The binder, an antibody Fv, covers a patch of strands and loops on a DUF951 domain-containing protein from a Chloroflexota bacterium. A run of arginines crosses this patch, with aromatic and aliphatic side chains on one side and a cysteine-bearing loop region on the other.

Target: MPHESRKDRRRDLPKDRPKDREVVPFEVGDTVVLRKPHPCGSSEWKVYRIGADIGLLCSGCRRRVMLERPIVQRRMKSRTPVKS

Starting Fv: VH: EVQLQESGPSLVKPSQTLSLTCSVTGDSISEQLWSWIRKFPGNKLEYMGYILTENVTGYHPSLKSRISITRDTSKNQYYLQLNSVTTEDTATYYCARDEEEYWGQGTSVTVSS VL: DIVLTQSPATLSVTPGDSVSLSCRASQSVLKRLHWYQQKSHESPRLLIKYASTRESGIPSRFSGSGSGTDFTLSINSVETEDFGMYFCQQDFKYPPTFGGGTKLEIK

In silico complex, binder last:
Amino acid sequence: MPHESRKDRRRDLPKDRPKDREVVPFEVGDTVVLRKPHPCGSSEWKVYRIGADIGLLCSGCRRRVMLERPIVQRRMKSRTPVKS
Amino acid sequence: EVQLQESGPSLVKPSQTLSLTCSVTGDSISEQLWSWIRKFPGNKLEYMGYILTENVTGYHPSLKSRISITRDTSKNQYYLQLNSVTTEDTATYYCARDEEEYWGQGTSVTVSS
Amino acid sequence: DIVLTQSPATLSVTPGDSVSLSCRASQSVLKRLHWYQQKSHESPRLLIKYASTRESGIPSRFSGSGSGTDFTLSINSVETEDFGMYFCQQDFKYPPTFGGGTKLEIK
Repeated sequence: MPHESRKDRRRDLPKDRPKDREVVPFEVGDTVVLRKPHPCGSSEWKVYRIGADIGLLCSGCRRRVMLERPIVQRRMKSRTPVKS
Repeated sequence: EVQLQESGPSLVKPSQTLSLTCSVTGDSISEQLWSWIRKFPGNKLEYMGYILTENVTGYHPSLKSRISITRDTSKNQYYLQLNSVTTEDTATYYCARDEEEYWGQGTSVTVSS
Repeated sequence: DIVLTQSPATLSVTPGDSVSLSCRASQSVLKRLHWYQQKSHESPRLLIKYASTRESGIPSRFSGSGSGTDFTLSINSVETEDFGMYFCQQDFKYPPTFGGGTKLEIK
């Protein structure tokens, strides 16, 4: 299991941050593209767990991380809901 | 302790669907990432795909159009379905856990008329 | 896909010899390179993970080294139970891929 990292410092994001107060309705199976790519080169993640933190599985290498919901929402470029 | 066992047909006709079961004991399948891997004649290994939850799966790009991996947590089993098989799908099929530290014994499948 | 090229294809040795098996990746996989042994009629057995970490229960005569694109599995003083196939595998970038294998056989 990958360790959750606390090295990321919180910062004020640019003034064009949309919807930082809006709760994103993540579902297990959603695809999330984050702004910063994983070291394997992929920016695409699958949501595998929802709770106080969001569990993300890297689509590029199968590495798993847990990130706080506000961090995921701030770093997300896009979300594609799971297809049932 | 942790044991994986493949089961299913040993002979499948071309164009049919190959269906295999992995039965797991000594661990709960709901807590881990589970994979299918196959070994072709000539000792070539191919990672086929994984399941972590019902909605979180990943498949080898060359198989994506015809593979499905599912699970039944109440039976502690997970499954491989490979559609439209050809003779090139003849291989020994293995189930494996997580980062492939536990493997099943393998099951030999021949695709032949 | 990341291609892993193993060499040599076959090593013929006498028990007691020391050997090195090579695995080269088509692009860097950092240290996410793992070594497996597969004997006849058995499933693969993990020997070395993350290039150099021996899996629990693996004899100390097995060791791994390398990072990036160039990796080596070393067996110091081969024993009779060591004959069989050896595969490297990367899981740095999806899909995980395996090398073509090196057969270690008795001379």

The structures are modelled, so every effect on binding here is a prediction, not a measurement. Numbering is sequential along each chain. Binder residues are marked heavy or light, and unmarked residues belong to the target. Each candidate is compared with the template, the best design up to that point.

## Candidate 1: heavy L52M, light D91A

Heavy L52, in CDR-H2, packs against Y48, L57 and R64, while light D91, in CDR-L3, forms a salt bridge with R62. Mutating both gives a far poorer predicted binder, with no reliable pose. Losing the charge pair or reshaping the hydrophobic contact could each be responsible.

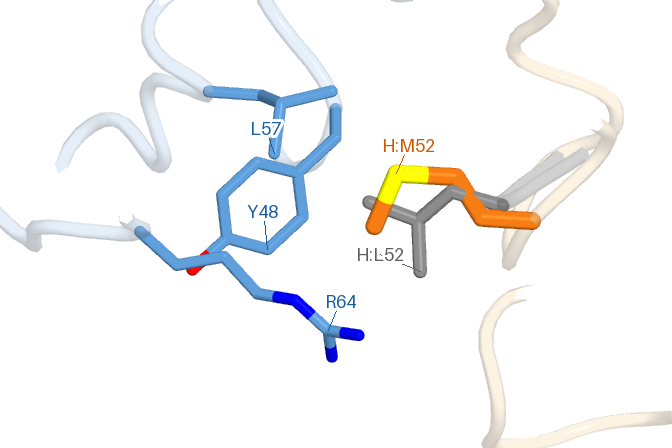
Heavy L52M near Y48, L57 and R64, with the old side chain gray, the new one orange and target residues blue. The close-ups each come from a single predicted structure, whose polar contacts are dashed; the text counts only contacts that most of the models share.

## Candidate 2: heavy S35F, light D91N

Heavy S35, in CDR-H1, only grazes R62, the partner of light D91. The candidate ranks far lower, and the model cannot place it confidently. Asparagine has aspartate's shape without its charge, and phenylalanine may crowd the arginine, but the effects cannot be separated.

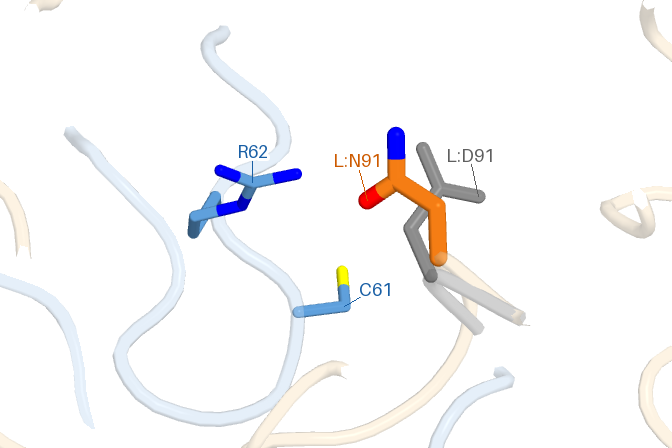
Light D91N, overlaid on the template's pose, with C61 and R62.

## Candidate 3: heavy Q32H, heavy L52E

Heavy Q32 has no steady target contact, whereas heavy L52 lies against Y48, L57 and R64. The pair is predicted to be strongly deleterious, and no dependable pose emerges. Even with R64 nearby, a carboxylate probably suits this largely nonpolar spot badly, though the histidine may share the blame.

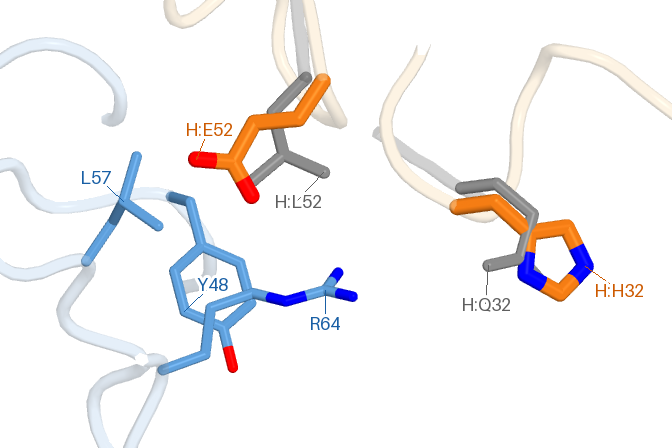
Heavy L52E and heavy Q32H, overlaid on the template's pose, with Y48, L57 and R64.

## Candidate 4: heavy N55F

Heavy N55, in CDR-H2, rests on V82. With phenylalanine there, the modelled interaction gets stronger. The ring keeps the V82 contact, and heavy V56 now reaches K46. A nonpolar ring plausibly covers a valine better than an amide does. This becomes the template.

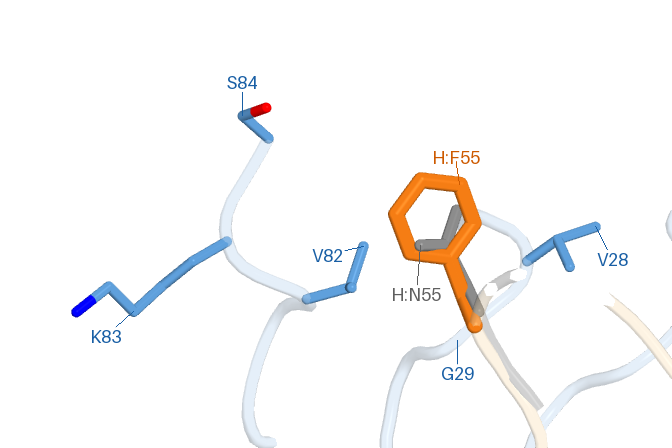
Heavy N55F with V28, G29, V82, K83 and S84.

## Candidate 5: heavy F55Y, light F92H

Heavy F55 sits on V82, and light F92, in CDR-L3, on P39 and C40. Together the mutations are predicted to be neutral, so neither is kept. The tyrosine touches V28 and V82, heavy T53 gains Y48, and the histidine holds only C40. Both sites may tolerate a more polar ring, or a gain may offset a loss.

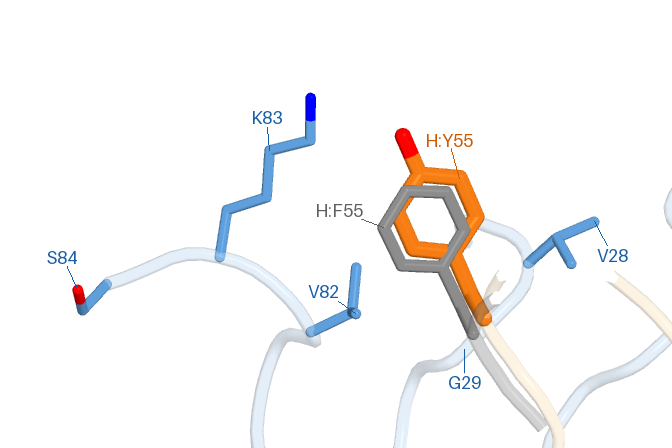
Heavy F55Y with V28, G29, V82, K83 and S84.

## Candidate 6: light F92E

Light F92 covers P39 and C40, close to R63. The glutamate version ranks lower. It forms a salt bridge with R63, and light R32 now leans on that arginine too, but the packing on P39 and C40 is gone. The new charge pair apparently does not repay the lost ring.

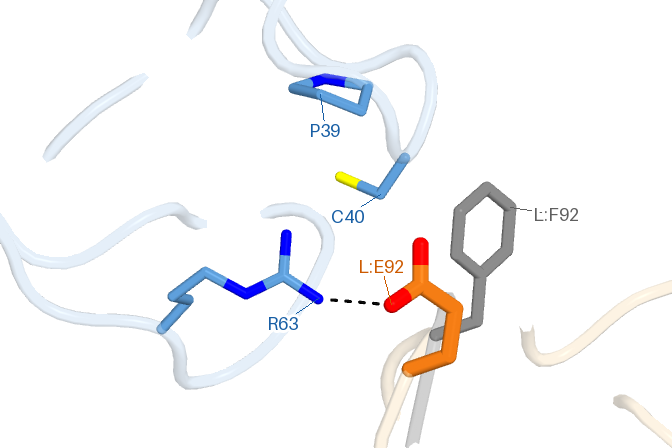
Light F92E with P39, C40 and R63.

## Candidate 7: light Y50S, light Y94F

Light Y50, in CDR-L2, makes no lasting target contact. Light Y94, in CDR-L3, packs against G60 and R62, and its backbone hydrogen-bonds to that of G60. This candidate is a better predicted binder, and both mutations enter the template. The phenylalanine keeps the hydrogen bond and R62 packing, while the serine stays clear of the target. The contacts do not explain the gain.

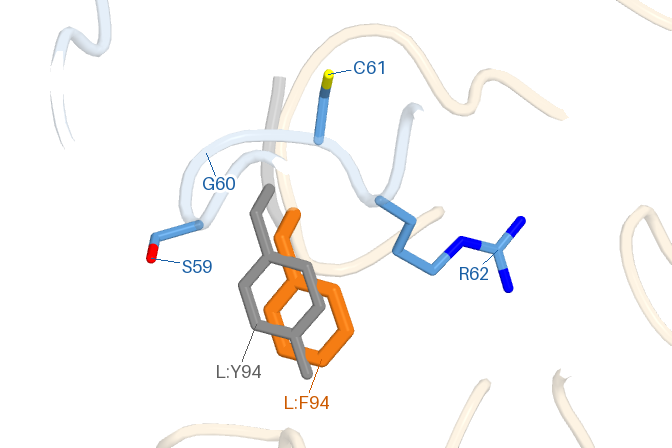
Light Y94F with S59, G60, C61 and R62.

## Candidate 8: heavy Y50W, light D91G

Heavy Y50, in CDR-H2, lies against L57 and R62, and light D91 pairs with R62. The result is less likely to bind, by the model. Tryptophan keeps the tyrosine's partners, but glycine merely brushes C61. The heavy D98 bridge to R64 also goes, and CDR-H2 contacts shift. The missing salt bridges are a likely cost, though the larger ring may contribute.

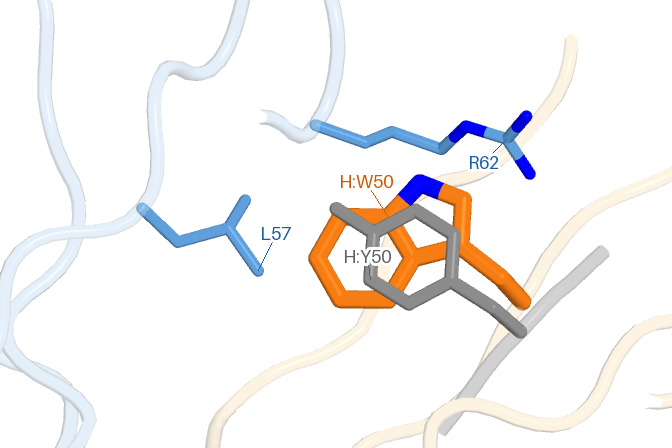
Heavy Y50W with L57 and R62.

## Candidate 9: heavy L52P

Heavy L52 is nestled among Y48, L57 and R64. Proline here ranks far lower and leaves no trustworthy pose. This single mutation shows that the position matters: proline probably cannot fill the leucine's space, and it may distort the loop.

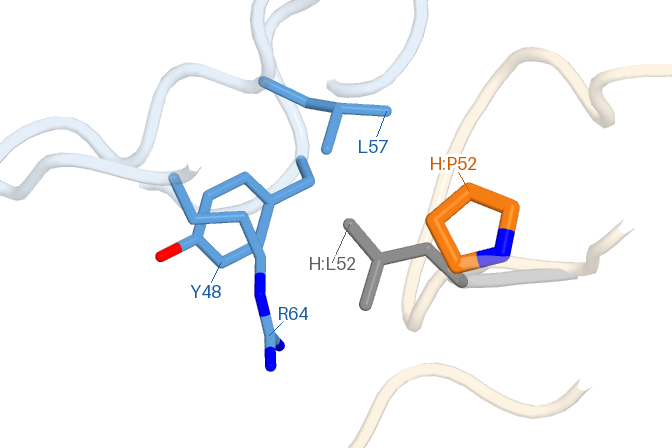
Heavy L52P, overlaid on the template's pose, with Y48, L57 and R64.

## Candidate 10: light A51L, light F92H

Light A51, in CDR-L2, has no stable target contact, and light F92 rests on P39 and C40. The combination is predicted to be beneficial, and both are carried forward. The leucine stays off the target and the histidine touches C40, while light D91 gains a salt bridge and a backbone hydrogen bond to R63. Those bonds may explain the gain. Still, light F92H was also in the neutral candidate 5, so neither mutation earns sole credit.

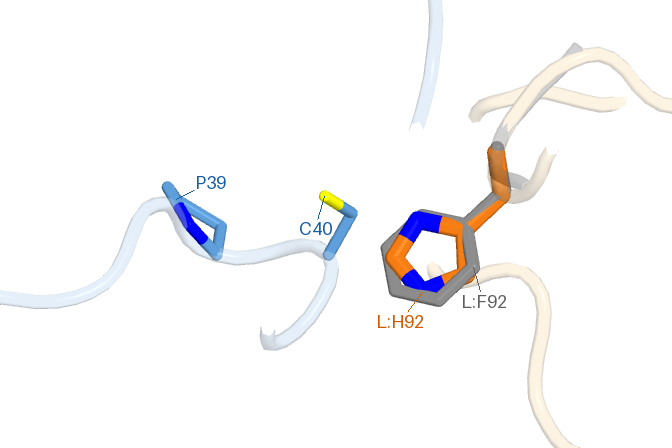
Light F92H with P39 and C40.

## Candidate 11: heavy S35D, light R32Y

Heavy S35 hardly reaches R62, and light R32, in CDR-L1, lies against R63 despite their like charges. The modelled interaction gets weaker. The tyrosine packs on R63 and the aspartate bridges to R62, but heavy D98 switches from R64 to R62, which heavy E100 and light P96 both release. The added acid seems to reshuffle existing pairs, though the tyrosine's share is unknown.

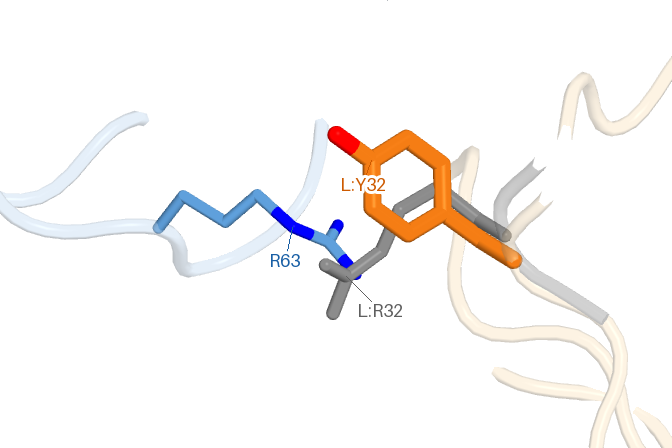
Light R32Y with R63.

## Candidate 12: light F94L, light P96I

Light F94 and light P96 both pack on R62, and the former hydrogen-bonds to G60 through its backbone. The candidate ranks about level, so the template stays. Both replacements keep these contacts, and the leucine adds packing on G60 and C61. Nonpolar bulk seems sufficient here, without an aromatic ring.

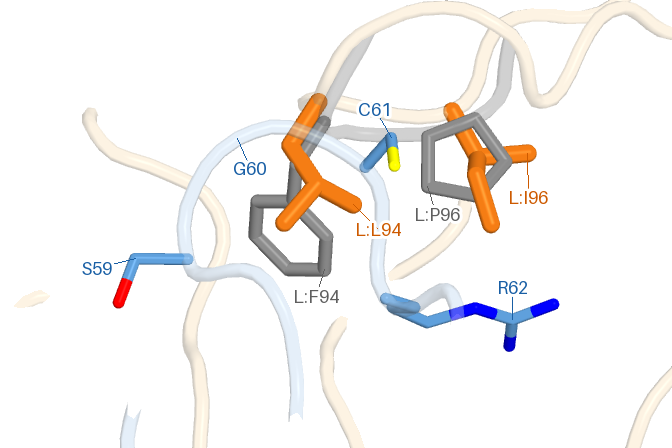
Light F94L and light P96I with S59, G60, C61 and R62.

## Candidate 13: heavy V56L

Heavy V56, in CDR-H2, touches K46 and Y48. Lengthening it to leucine is predicted to be deleterious. Its own contacts survive, but heavy T53 loses V28 and Y48, and heavy F55 loses V82. The larger side chain probably props the loop away from the surface.

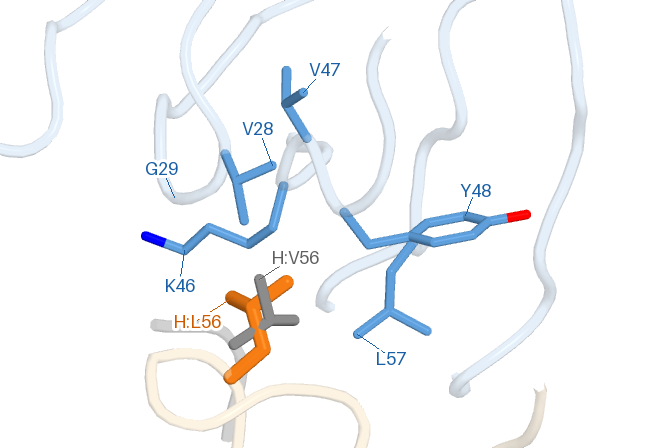
Heavy V56L with V28, G29, K46, V47, Y48 and L57.

## Candidate 14: heavy S35Y, heavy E99T

Heavy S35 sits at the fringe of R62, and heavy E99, in CDR-H3, now forms a salt bridge with R63. This is a much poorer predicted binder. The tyrosine packs on and hydrogen-bonds to R62, while framework residue heavy Y47 loses those same interactions. The threonine has no steady partner. One tyrosine seemingly just displaces another, and a charge pair is lost as well.

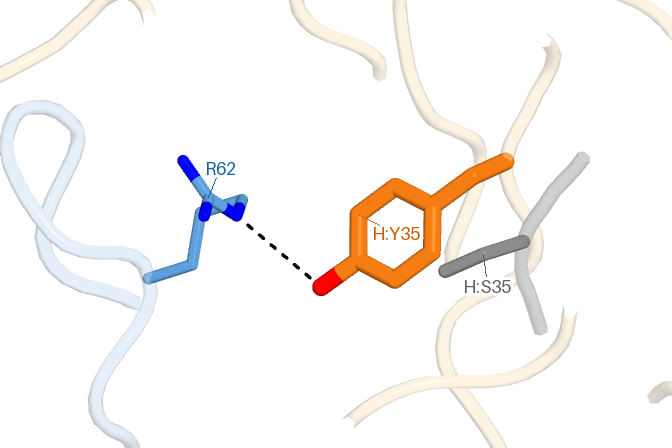
Heavy S35Y with R62.

## Candidate 15: heavy T57K

Heavy T57, in CDR-H2, makes no consistent contact with the target. Lysine leaves the predicted binding essentially unchanged and is not adopted. Heavy V56 picks up L57, but the lysine itself finds no partner, which probably explains why its charge is tolerated.

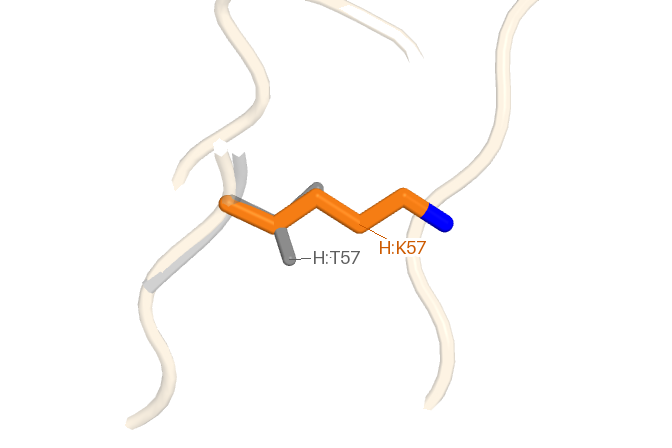
Heavy T57K, with no target residue near enough to draw.

## Candidate 16: heavy L52M, light H92K

Heavy L52 contacts Y48, L57 and R64, and light H92 contacts C40. By the model, this candidate is far less likely to bind. Both new side chains keep those partners, but light D91 loses its salt bridge and hydrogen bond to R63. A lysine near that arginine is a plausible cause. However, methionine also featured in candidate 1 and is never tested alone.

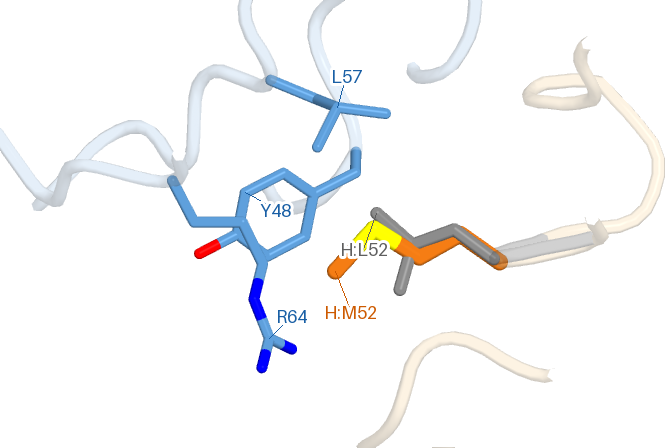
Heavy L52M with Y48, L57 and R64.

## Candidate 17: heavy F55P, light F94M

Heavy F55 now spans V28 and V82, while light F94 packs on R62 and bonds to the G60 backbone. The pair ranks lower. Proline trades V82 for G29, heavy T53 leaves V28, and light D91 lets go of R63. Methionine makes the same contacts as the leucine in candidate 12, so suspicion leans toward the proline, without proof.

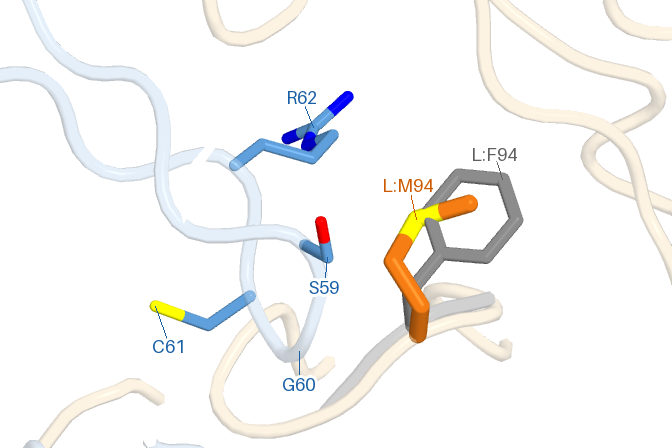
Light F94M with S59, G60, C61 and R62.

## The resulting design

Candidate 10 is the best overall, carrying heavy N55F and light Y50S, A51L, F92H and Y94F. It ranks far higher than the starting Fv, and its modelled interface is confident.

Final Fv: VH: EVQLQESGPSLVKPSQTLSLTCSVTGDSISEQLWSWIRKFPGNKLEYMGYILTEFVTGYHPSLKSRISITRDTSKNQYYLQLNSVTTEDTATYYCARDEEEYWGQGTSVTVSS VL: DIVLTQSPATLSVTPGDSVSLSCRASQSVLKRLHWYQQKSHESPRLLIKSLSTRESGIPSRFSGSGSGTDFTLSINSVETEDFGMYFCQQDHKFPPTFGGGTKLEIK

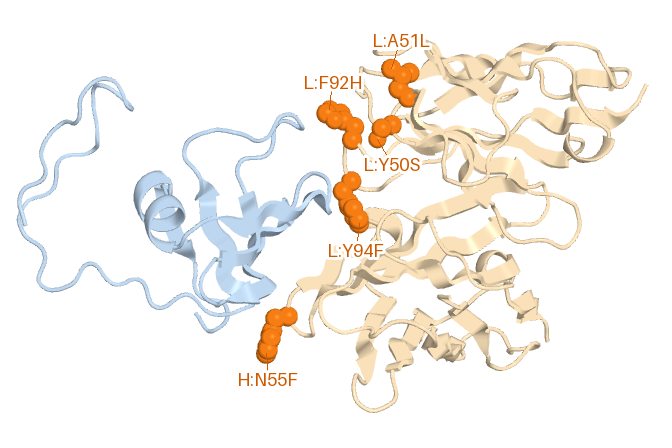
The whole final complex, with the target pale blue, the binder pale orange and the mutated side chains as orange spheres.

## What this target wants

The predictions favor acids facing the arginines: heavy E100 and light D91 at R62, heavy E99 and light D91 at R63, and heavy D98 at R64. Heavy Y47, heavy Y50, light F94 and light P96 enclose R62, with aliphatic alternatives apparently tolerated at the two light positions.

On the hydrophobic side, they favor leucine at heavy 52 against Y48 and L57, an aromatic ring at heavy 55 over V28 and V82, and a compact valine at heavy 56. Over C40, light 92 does best with a ring such as histidine.

Going by the model, avoid proline at heavy 52 and extra bulk at heavy 56. Be wary of removing the light D91 acid, charging light 92 or enlarging heavy S35, although most of that evidence comes from paired mutations. A new salt bridge is not predicted to help when it comes at the expense of existing contacts.